# Side-chain edits in a minibinder against a carrier domain-containing protein

Target, a carrier domain-containing protein: MTRAGTPGRQRKERLAMEQQAVPSSAPVSLVQEISALWGECLGGREVGAEDDFFALGGNSLTGIKIIERVSQDYGVQLSVRDFYLAGTPTRVAELIEQGRAGT

Starting design, a 94-residue minibinder: PVTKEDVEKYEKEIEELTKILESGKNLKEGIKKARKLASEIAEKIGDEENFREFVRLLDKHVNEEDPEDLRYLLMFYLNFLEIQLEKLKKELNQ

Co-folded model of the target and the binder:
Amino acid sequence: MTRAGTPGRQRKERLAMEQQAVPSSAPVSLVQEISALWGECLGGREVGAEDDFFALGGNSLTGIKIIERVSQDYGVQLSVRDFYLAGTPTRVAELIEQGRAGT
Amino acid sequence: PVTKEDVEKYEKEIEELTKILESGKNLKEGIKKARKLASEIAEKIGDEENFREFVRLLDKHVNEEDPEDLRYLLMFYLNFLEIQLEKLKKELNQ
Repeated sequence: MTRAGTPGRQRKERLAMEQQAVPSSAPVSLVQEISALWGECLGGREVGAEDDFFALGGNSLTGIKIIERVSQDYGVQLSVRDFYLAGTPTRVAELIEQGRAGT
Repeated sequence: PVTKEDVEKYEKEIEELTKILESGKNLKEGIKKARKLASEIAEKIGDEENFREFVRLLDKHVNEEDPEDLRYLLMFYLNFLEIQLEKLKKELNQ
């Protein structure tokens, strides 16, 4: 049991690789806020950063309410197309960051 | 009151709107028809409040100058219509 390597280190590195879905320009805190918004609109369930809104059972009425909340909370106007194609909290957070950086 | 004929009529109208979505042609006319249909169904099932909120929010977040936004707008309407149709069918069976 002395030094069979560093199990905790190897697990941590593997987890980082498995969570490397897409490099995000959005802060982790923003992604977490958007995930919470998804969950709130879907009846209080937990939503992962890469969970697709419509795959989770979201619909157009709840989707448009999310778009409105993003406009109110972050000042960024997402079109229905942008929202549909983004699909996940991570992608929406990226769009919000891009809109905030607006040049 | 909801009738079987109502459901059959609305199913046909939704099929026509789906064809408009798939073709990508006459999207503005398709959206007008979808809105009118959703209003009519909302009245039949007593769901006018959800309908008005849906339309109000959609109108705030659509860029009508972008043809691709119109396709997704019609897609949102079709999804809403399917929800309404499910509710309509449940009321017919009660």

The site on the target is mostly helical. One stretch, from Asn59 to Ser71, presents the nonpolar Leu61, Ile64 and Ile67 alongside Ser60 and Glu68. Another runs from a loop at Gln77 to Ser79 into a helix bearing Val80, Arg81, Phe83, Tyr84 and Leu85. Target Phe54 completes the surface, which the binder meets with its helices 3 and 4.

All structures and outcomes here are computed predictions, and none has been tested experimentally. Edits always refer to binder residues, and each trial is built on and compared with the current lead, initially the starting design.

## Helix 3 and the flanks of the interface

Trial 1. Predicted binding with p.Glu53Leu + p.Tyr72Asn worsens sharply. In the current lead, binder Glu53 on helix 3 forms a salt bridge with target Lys65, while binder Tyr72 on helix 4 lies against target Arg81, Tyr84 and Leu85. The variant cannot be placed reliably on the target, so its contacts are unknown. A small, polar asparagine is plausibly a poor substitute for a broad ring, but the effects of the two edits cannot be separated.

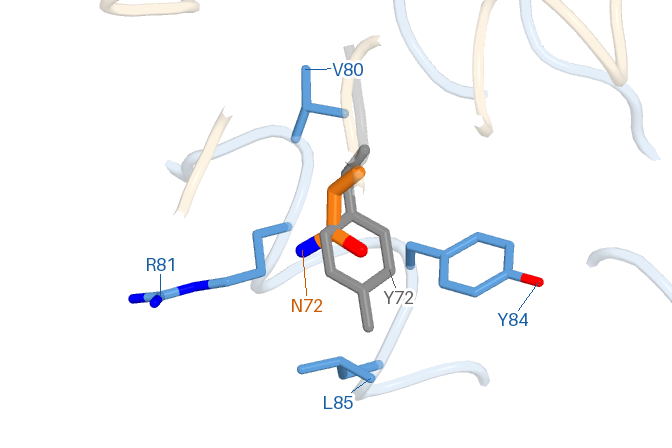
The p.Tyr72Asn edit, with the old side chain in gray, the new one in orange, and target Val80, Arg81, Tyr84 and Leu85 in blue. Throughout, dashed lines are the polar contacts of just the one model drawn; only those that persist from model to model count as bonds in the text.

Trial 2. The computed consequence of p.Phe54Ile + p.Lys60His, both on helix 3, is weakened binding. Binder Phe54 touches target Ser60 and Leu61, whereas isoleucine reaches only Leu61. Binder position 60 exchanges a salt bridge with target Glu68 for a hydrogen bond to target Gln77. Binder His61 gains hydrogen bonds to the target backbone, but neighbouring packing against target Leu61, Ile64 and Lys65 thins. Reduced nonpolar coverage and the missing charge pair may both contribute.

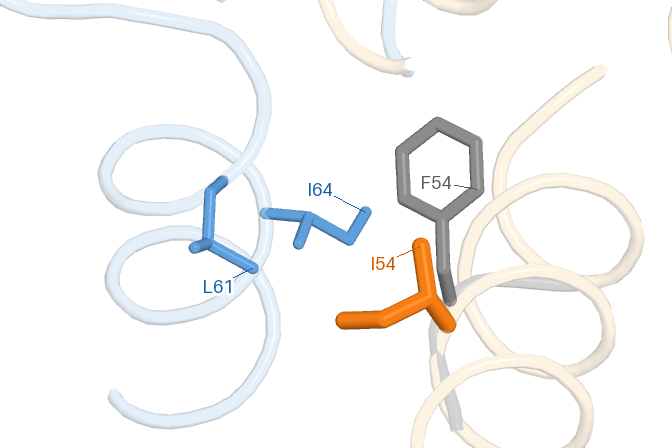
The p.Phe54Ile edit beside target Leu61 and Ile64, with the old binder superposed on the new pose.

Trial 3. If we introduce p.Glu53Arg, we expect looser binding. The salt bridge to target Lys65 disappears, the arginine finds no lasting partner, and binder Leu57 also loses touch with that lysine. Binder His61 again gains hydrogen bonds to the target backbone, without rescuing the result. A likely cost is the placement of a positive charge near a positive target side chain.

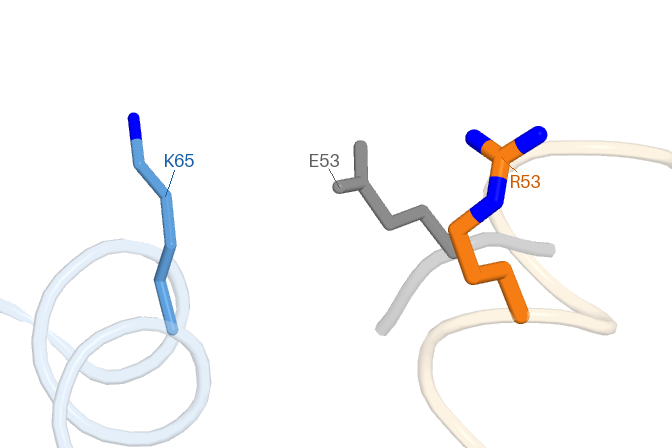
The p.Glu53Arg edit, shown with target Lys65.

## Helix 4 opposite target Phe54 and Val80

Trial 4. The p.Glu68Asp + p.Phe76Glu variant is set against the current lead, and its modelled binding is far inferior. Before the edits, binder Glu68 rests against target Arg81, and binder Phe76 contacts target Phe54, Ser60 and Val80, with a backbone hydrogen bond to that serine. Afterwards, no dependable arrangement of the complex emerges. Burying a carboxylate among nonpolar groups is costly and may explain the loss, although the shorter acid at binder position 68 could also matter.

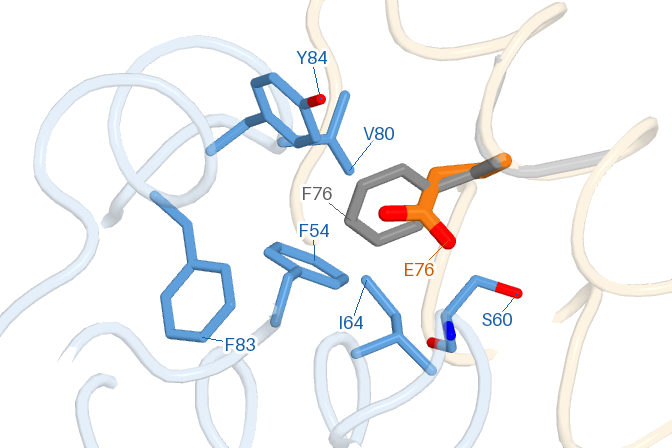
The p.Phe76Glu edit among target Phe54, Ser60, Ile64, Val80, Phe83 and Tyr84, with the variant superposed on the earlier design's pose.

Trial 5. Predicted binding with p.Phe76Trp improves. Tryptophan retains the contacts of phenylalanine and extends to target Gly63, Ile64, Ile67 and Phe83, suggesting that the larger ring fills a nonpolar hollow more completely. Binder His61 also gains hydrogen bonds to the backbone of target Leu78 and Val80. Those bonds appear in trials 2 and 3 as well, so the added packing is the likelier source of the gain. This variant becomes the current lead.

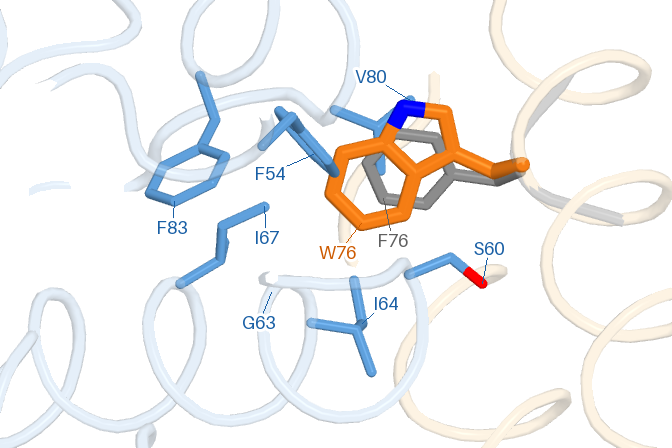
The p.Phe76Trp edit among target Phe54, Ser60, Gly63, Ile64, Ile67, Val80 and Phe83, with the old binder superposed on the new pose.

## The paired faces of helices 3 and 4

Trial 6. The predicted consequence of p.Leu58Phe + p.His61Gly is greatly weakened binding. Binder His61, at the end of helix 3, lies against target Ile64 and Ile67 and hydrogen-bonds to target Glu68, Leu78 and Val80. Glycine keeps none of these interactions. Binder Leu58 touches target Ile64, and phenylalanine there also reaches target Gly63, Ile67 and Val80. The binder shifts, losing the salt bridge from its Lys60. Both removal of the histidine and crowding near binder Trp76 are plausible causes.

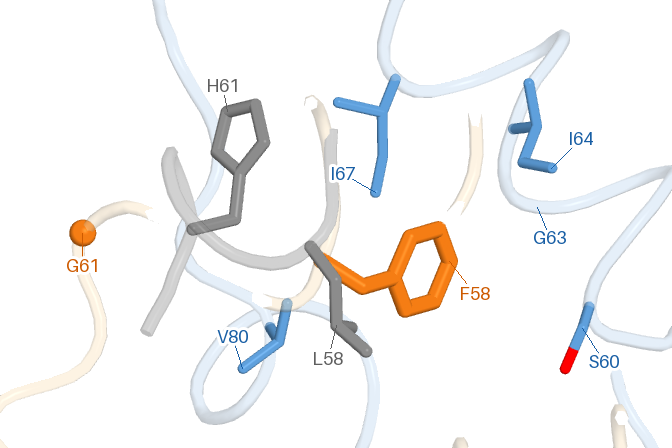
The p.Leu58Phe + p.His61Gly edits near target Ser60, Gly63, Ile64, Ile67 and Val80, with the old binder superposed on the new pose.

Trial 7. If we introduce p.Tyr72Phe, the prediction is essentially steady binding. Phenylalanine covers target Arg81, Tyr84 and Leu85 as tyrosine does, which suggests that the ring supplies the useful contact and the hydroxyl adds little. The edit is not carried forward.

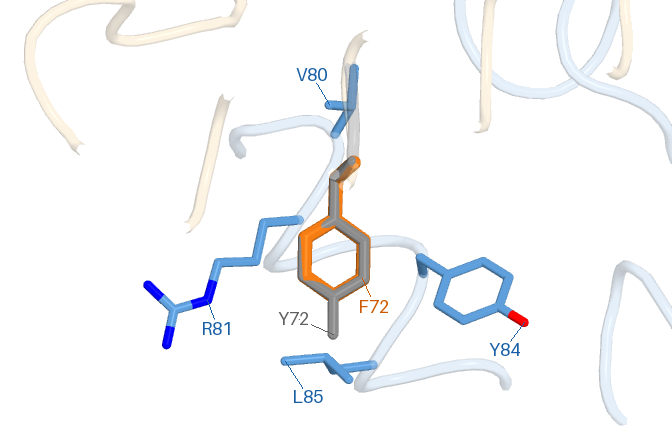
The p.Tyr72Phe edit beside target Val80, Arg81, Tyr84 and Leu85.

Trial 8. Set against the current lead, the p.Leu58Asn + p.Phe80Tyr variant has markedly inferior computed binding. Binder Asn58 still meets target Ile64, but now offers a polar amide to a hydrocarbon surface. On helix 4, binder position 80 keeps its backbone hydrogen bond to target Ser60 and loses contact with target Leu61. Binder Trp76 also parts from target Ile67. Both edits add polarity at nonpolar contacts, and either could be responsible.

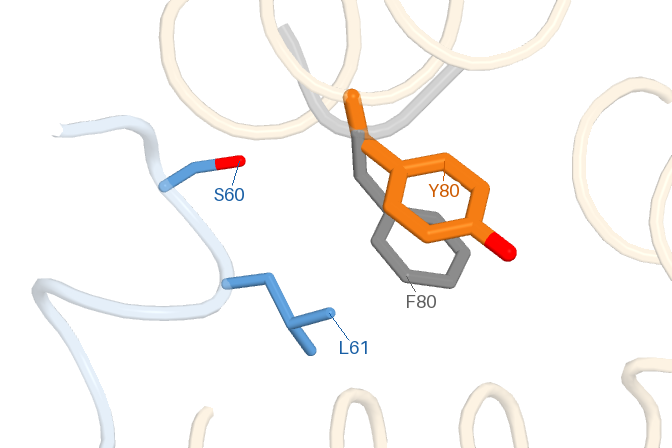
The p.Phe80Tyr edit, shown with target Ser60 and Leu61.

## Along helix 3, from target Leu61 to Val80

Trial 9. Modelled binding with p.Asn50Glu + p.Val55Ala improves. Binder Asn50 only grazes target Leu61, whereas the longer glutamate settles against it, perhaps through its methylene groups. Binder position 55 has no persistent target contact as either valine or alanine, so any effect there is presumably indirect. Binder His61 additionally meets target Gln77. Neither edit can be credited alone, and both join p.Phe76Trp in the current lead.

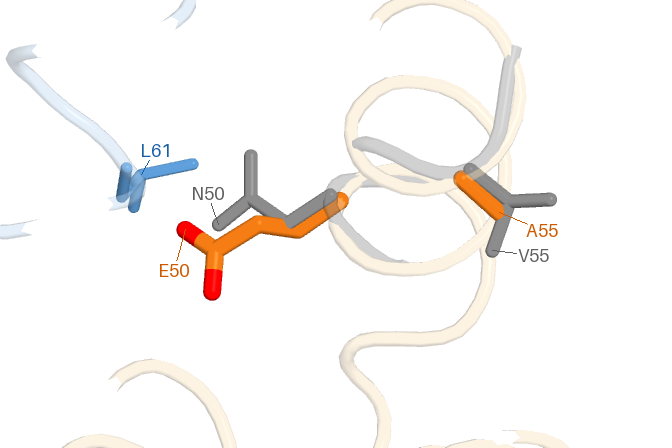
The p.Asn50Glu + p.Val55Ala edits and target Leu61, with the old binder superposed on the new pose.

Trial 10. The expected consequence of p.Leu58Tyr is severely weakened binding. Binder Leu58 now makes only glancing contact with target Ile64 and Val80, and tyrosine merely brushes the former. Binder His61 loses its hydrogen bonds to the backbone of target Leu78 and Val80, and binder Val62 separates from target Val80. New packing elsewhere, against target Lys65 and Tyr84, does not compensate. The bulky ring appears to keep its neighbours from seating, so even a lightly contacting position can be sensitive to shape.

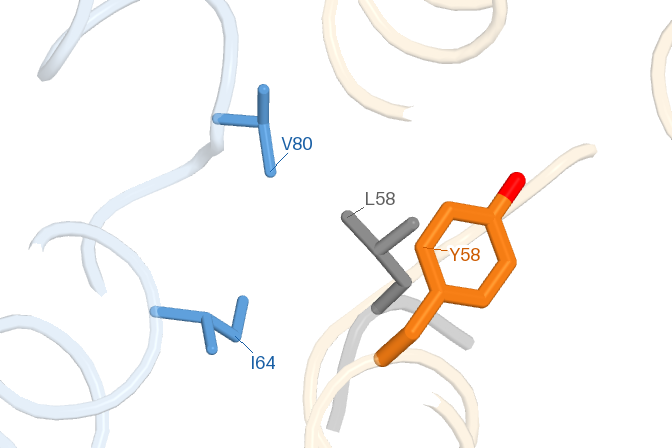
The p.Leu58Tyr edit near target Ile64 and Val80.

Trial 11. If we introduce p.Ala38Gly + p.His61Gln, we see looser predicted binding. Glutamine touches only target Val80, giving up the histidine's hydrogen bonds and its packing against target Ile64, Ile67 and Gln77. Binder Val62 and Asn79 lose packing contacts too. A flexible amide seems unable to reproduce the ring's geometry. Binder position 38, on helix 2, has no regular target contact before or after, although glycine could destabilize that helix.

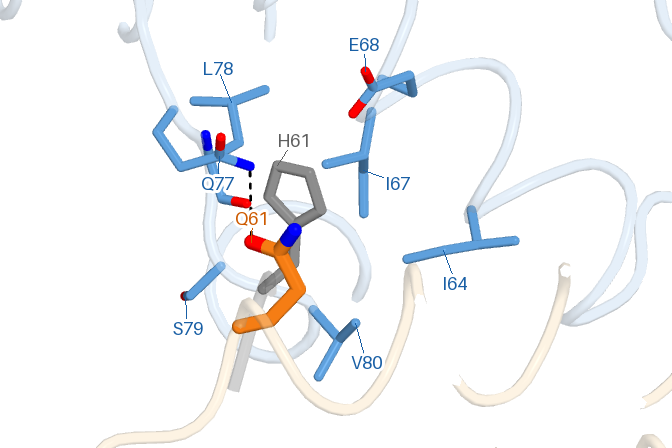
The p.His61Gln edit with target Ile64, Ile67, Glu68 and Gln77 to Val80.

## Around target Arg81 and Tyr84

Trial 12. The p.Tyr72Phe + p.Met75Leu variant is compared with the current lead, and its predicted binding is practically indistinguishable. The ring at binder position 72 keeps its partners, and leucine replaces methionine against target Tyr84, consistent with an exchange of similarly sized nonpolar groups. A salt bridge appears between binder Asp69 and target Arg81 without evident benefit. Neither edit is retained.

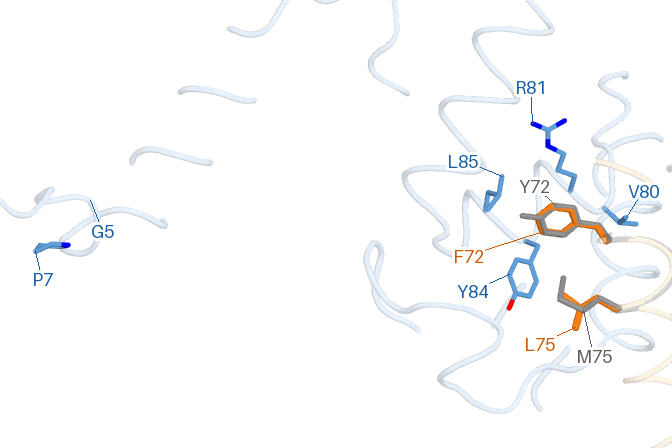
The p.Tyr72Phe + p.Met75Leu edits beside target Val80, Arg81, Tyr84 and Leu85.

Trial 13. Computed binding with p.Tyr72Phe alone, now on the lead from trial 9, holds. Contacts with target Arg81, Tyr84 and Leu85 persist, and binder Asp69 again pairs with target Arg81. As in trial 7, the hydroxyl seems dispensable. The current lead keeps its tyrosine.

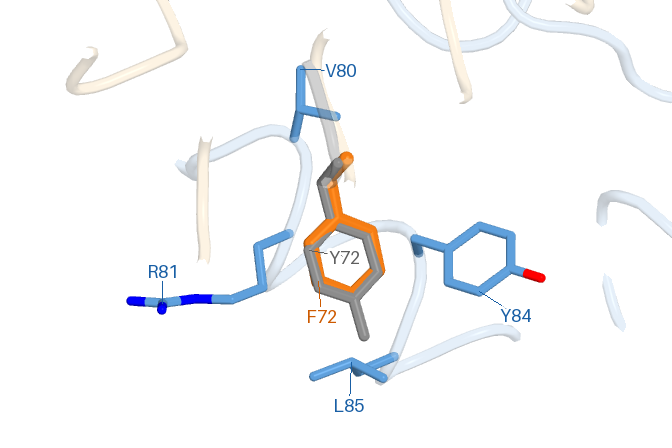
The p.Tyr72Phe edit, shown with target Val80, Arg81, Tyr84 and Leu85.

Trial 14. The modelled consequence of p.His61Gln + p.Tyr72Phe is weakened binding. Binder Phe72 preserves the tyrosine's contacts, but binder Gln61 touches only target Ile67 and makes none of the histidine's hydrogen bonds. Binder Val62 again loses target Val80. Because p.Tyr72Phe alone is neutral on this lead, the loss points to the histidine replacement, in agreement with trial 11.

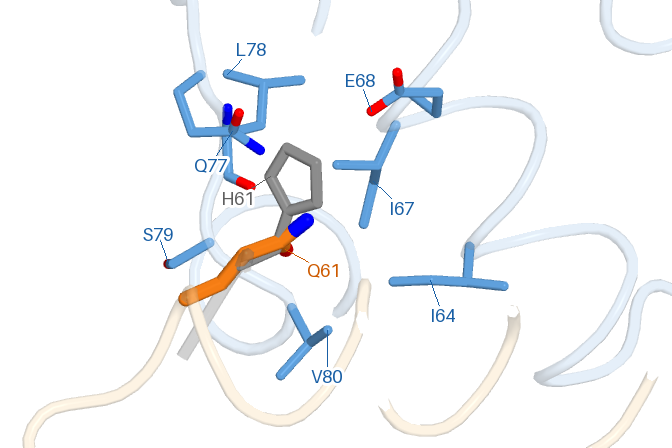
The p.His61Gln edit near target Ile64, Ile67, Glu68 and Gln77 to Val80.

Trial 15. If we introduce p.Glu53Ile + p.Met75Leu, we expect roughly steady binding. Leucine again takes methionine's place against target Tyr84, and binder Asp69 pairs with target Arg81. Binder Glu53 no longer has a stable target contact in this lead, and isoleucine makes none either. The acid thus appears dispensable here, which fits charge repulsion as an explanation for trial 3. The current lead is unchanged.

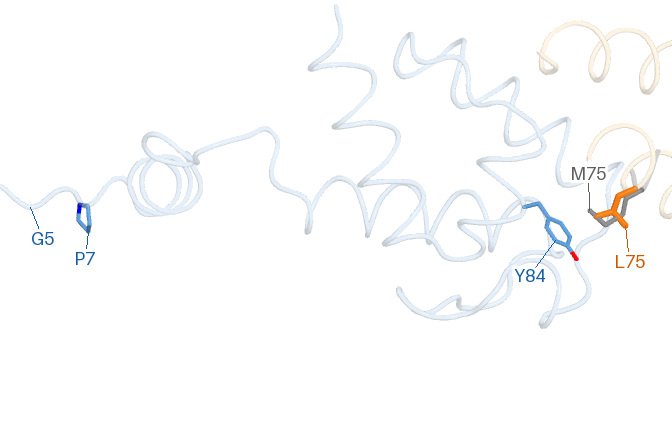
The p.Met75Leu edit with target Gly5, Pro7 and Tyr84.

## The edge of helix 4 and the preceding loop

Trial 16. Set against the current lead, the p.Glu82Asp variant shows about the same predicted binding. Neither acid at this helix 4 position engages the target consistently, which may be why shortening it matters little. The backbone hydrogen bond from binder Phe80 to target Ser60 is lost at no apparent cost. The edit is not adopted.

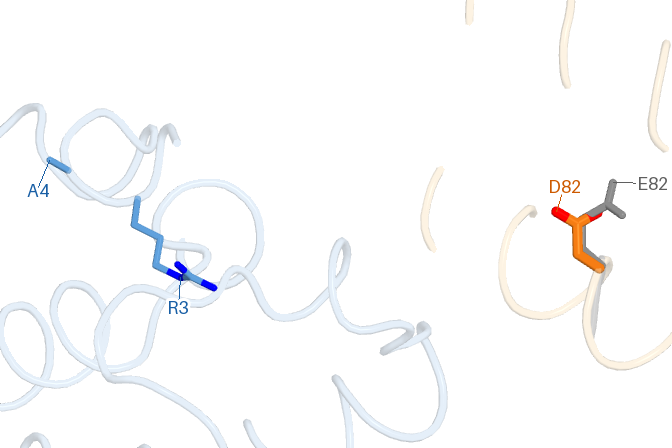
The p.Glu82Asp edit, shown with target Arg3 and Ala4.

Trial 17. Predicted binding with p.Val62Met + p.Glu82Trp worsens greatly. Binder Val62, in the loop after helix 3, sits against target Val80, and methionine fails to maintain that contact. Binder Trp82 only skims target Arg3, where glutamate had no partner. Binder His61 and Asn79 also lose packing against target Gln77 and Asn59, respectively. The loop may need a compact side chain, but a penalty from the tryptophan cannot be excluded.

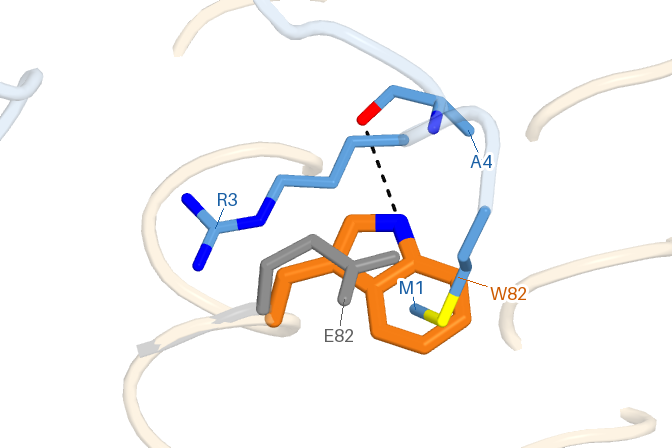
The p.Glu82Trp edit near target Met1, Arg3 and Ala4.

## The interface as a whole

The best design is the lead from trial 9, carrying p.Asn50Glu + p.Val55Ala + p.Phe76Trp. It is predicted to bind better than the starting design, and its interface is modelled with confidence.

Final design: PVTKEDVEKYEKEIEELTKILESGKNLKEGIKKARKLASEIAEKIGDEEEFREFARLLDKHVNEEDPEDLRYLLMWYLNFLEIQLEKLKKELNQ

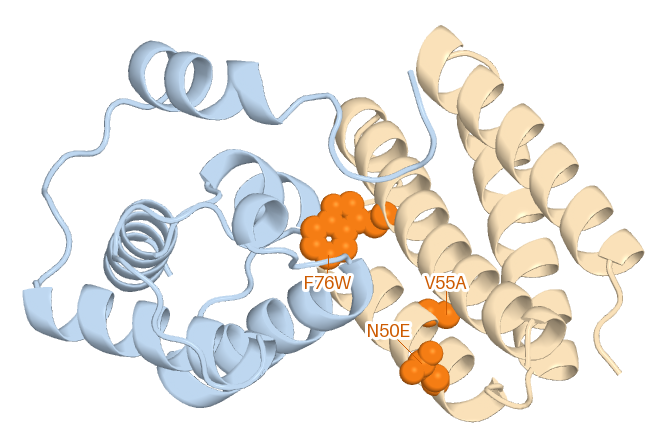
The whole final complex, with the target in pale blue, the binder in pale orange and the side chains that differ from the start as orange spheres.

The predictions favor an interface built around two binder rings. Tryptophan at position 76 fills the hollow lined by target Phe54, Ile64, Ile67, Val80 and Phe83. Histidine at binder position 61 combines packing with hydrogen bonds to target Glu68 and the backbone of target Leu78 and Val80. Binder Leu58 appears to have the size and nonpolar character that let both rings seat.

Evidence from paired edits is less direct, but supports keeping binder Phe54 and Phe80 against target Leu61, binder Lys60 opposite target Glu68, binder Val62 against target Val80, and binder Glu50 together with Ala55. There is more latitude elsewhere in the binder: position 72 accepts tyrosine or phenylalanine, 75 methionine or leucine, and 82 either acid.

The predictions disfavor arginine at binder position 53, an aromatic ring at 58 and replacement of His61. With less certainty, they also argue against polar or charged side chains in place of the binder's packing groups at 58, 72 and 76.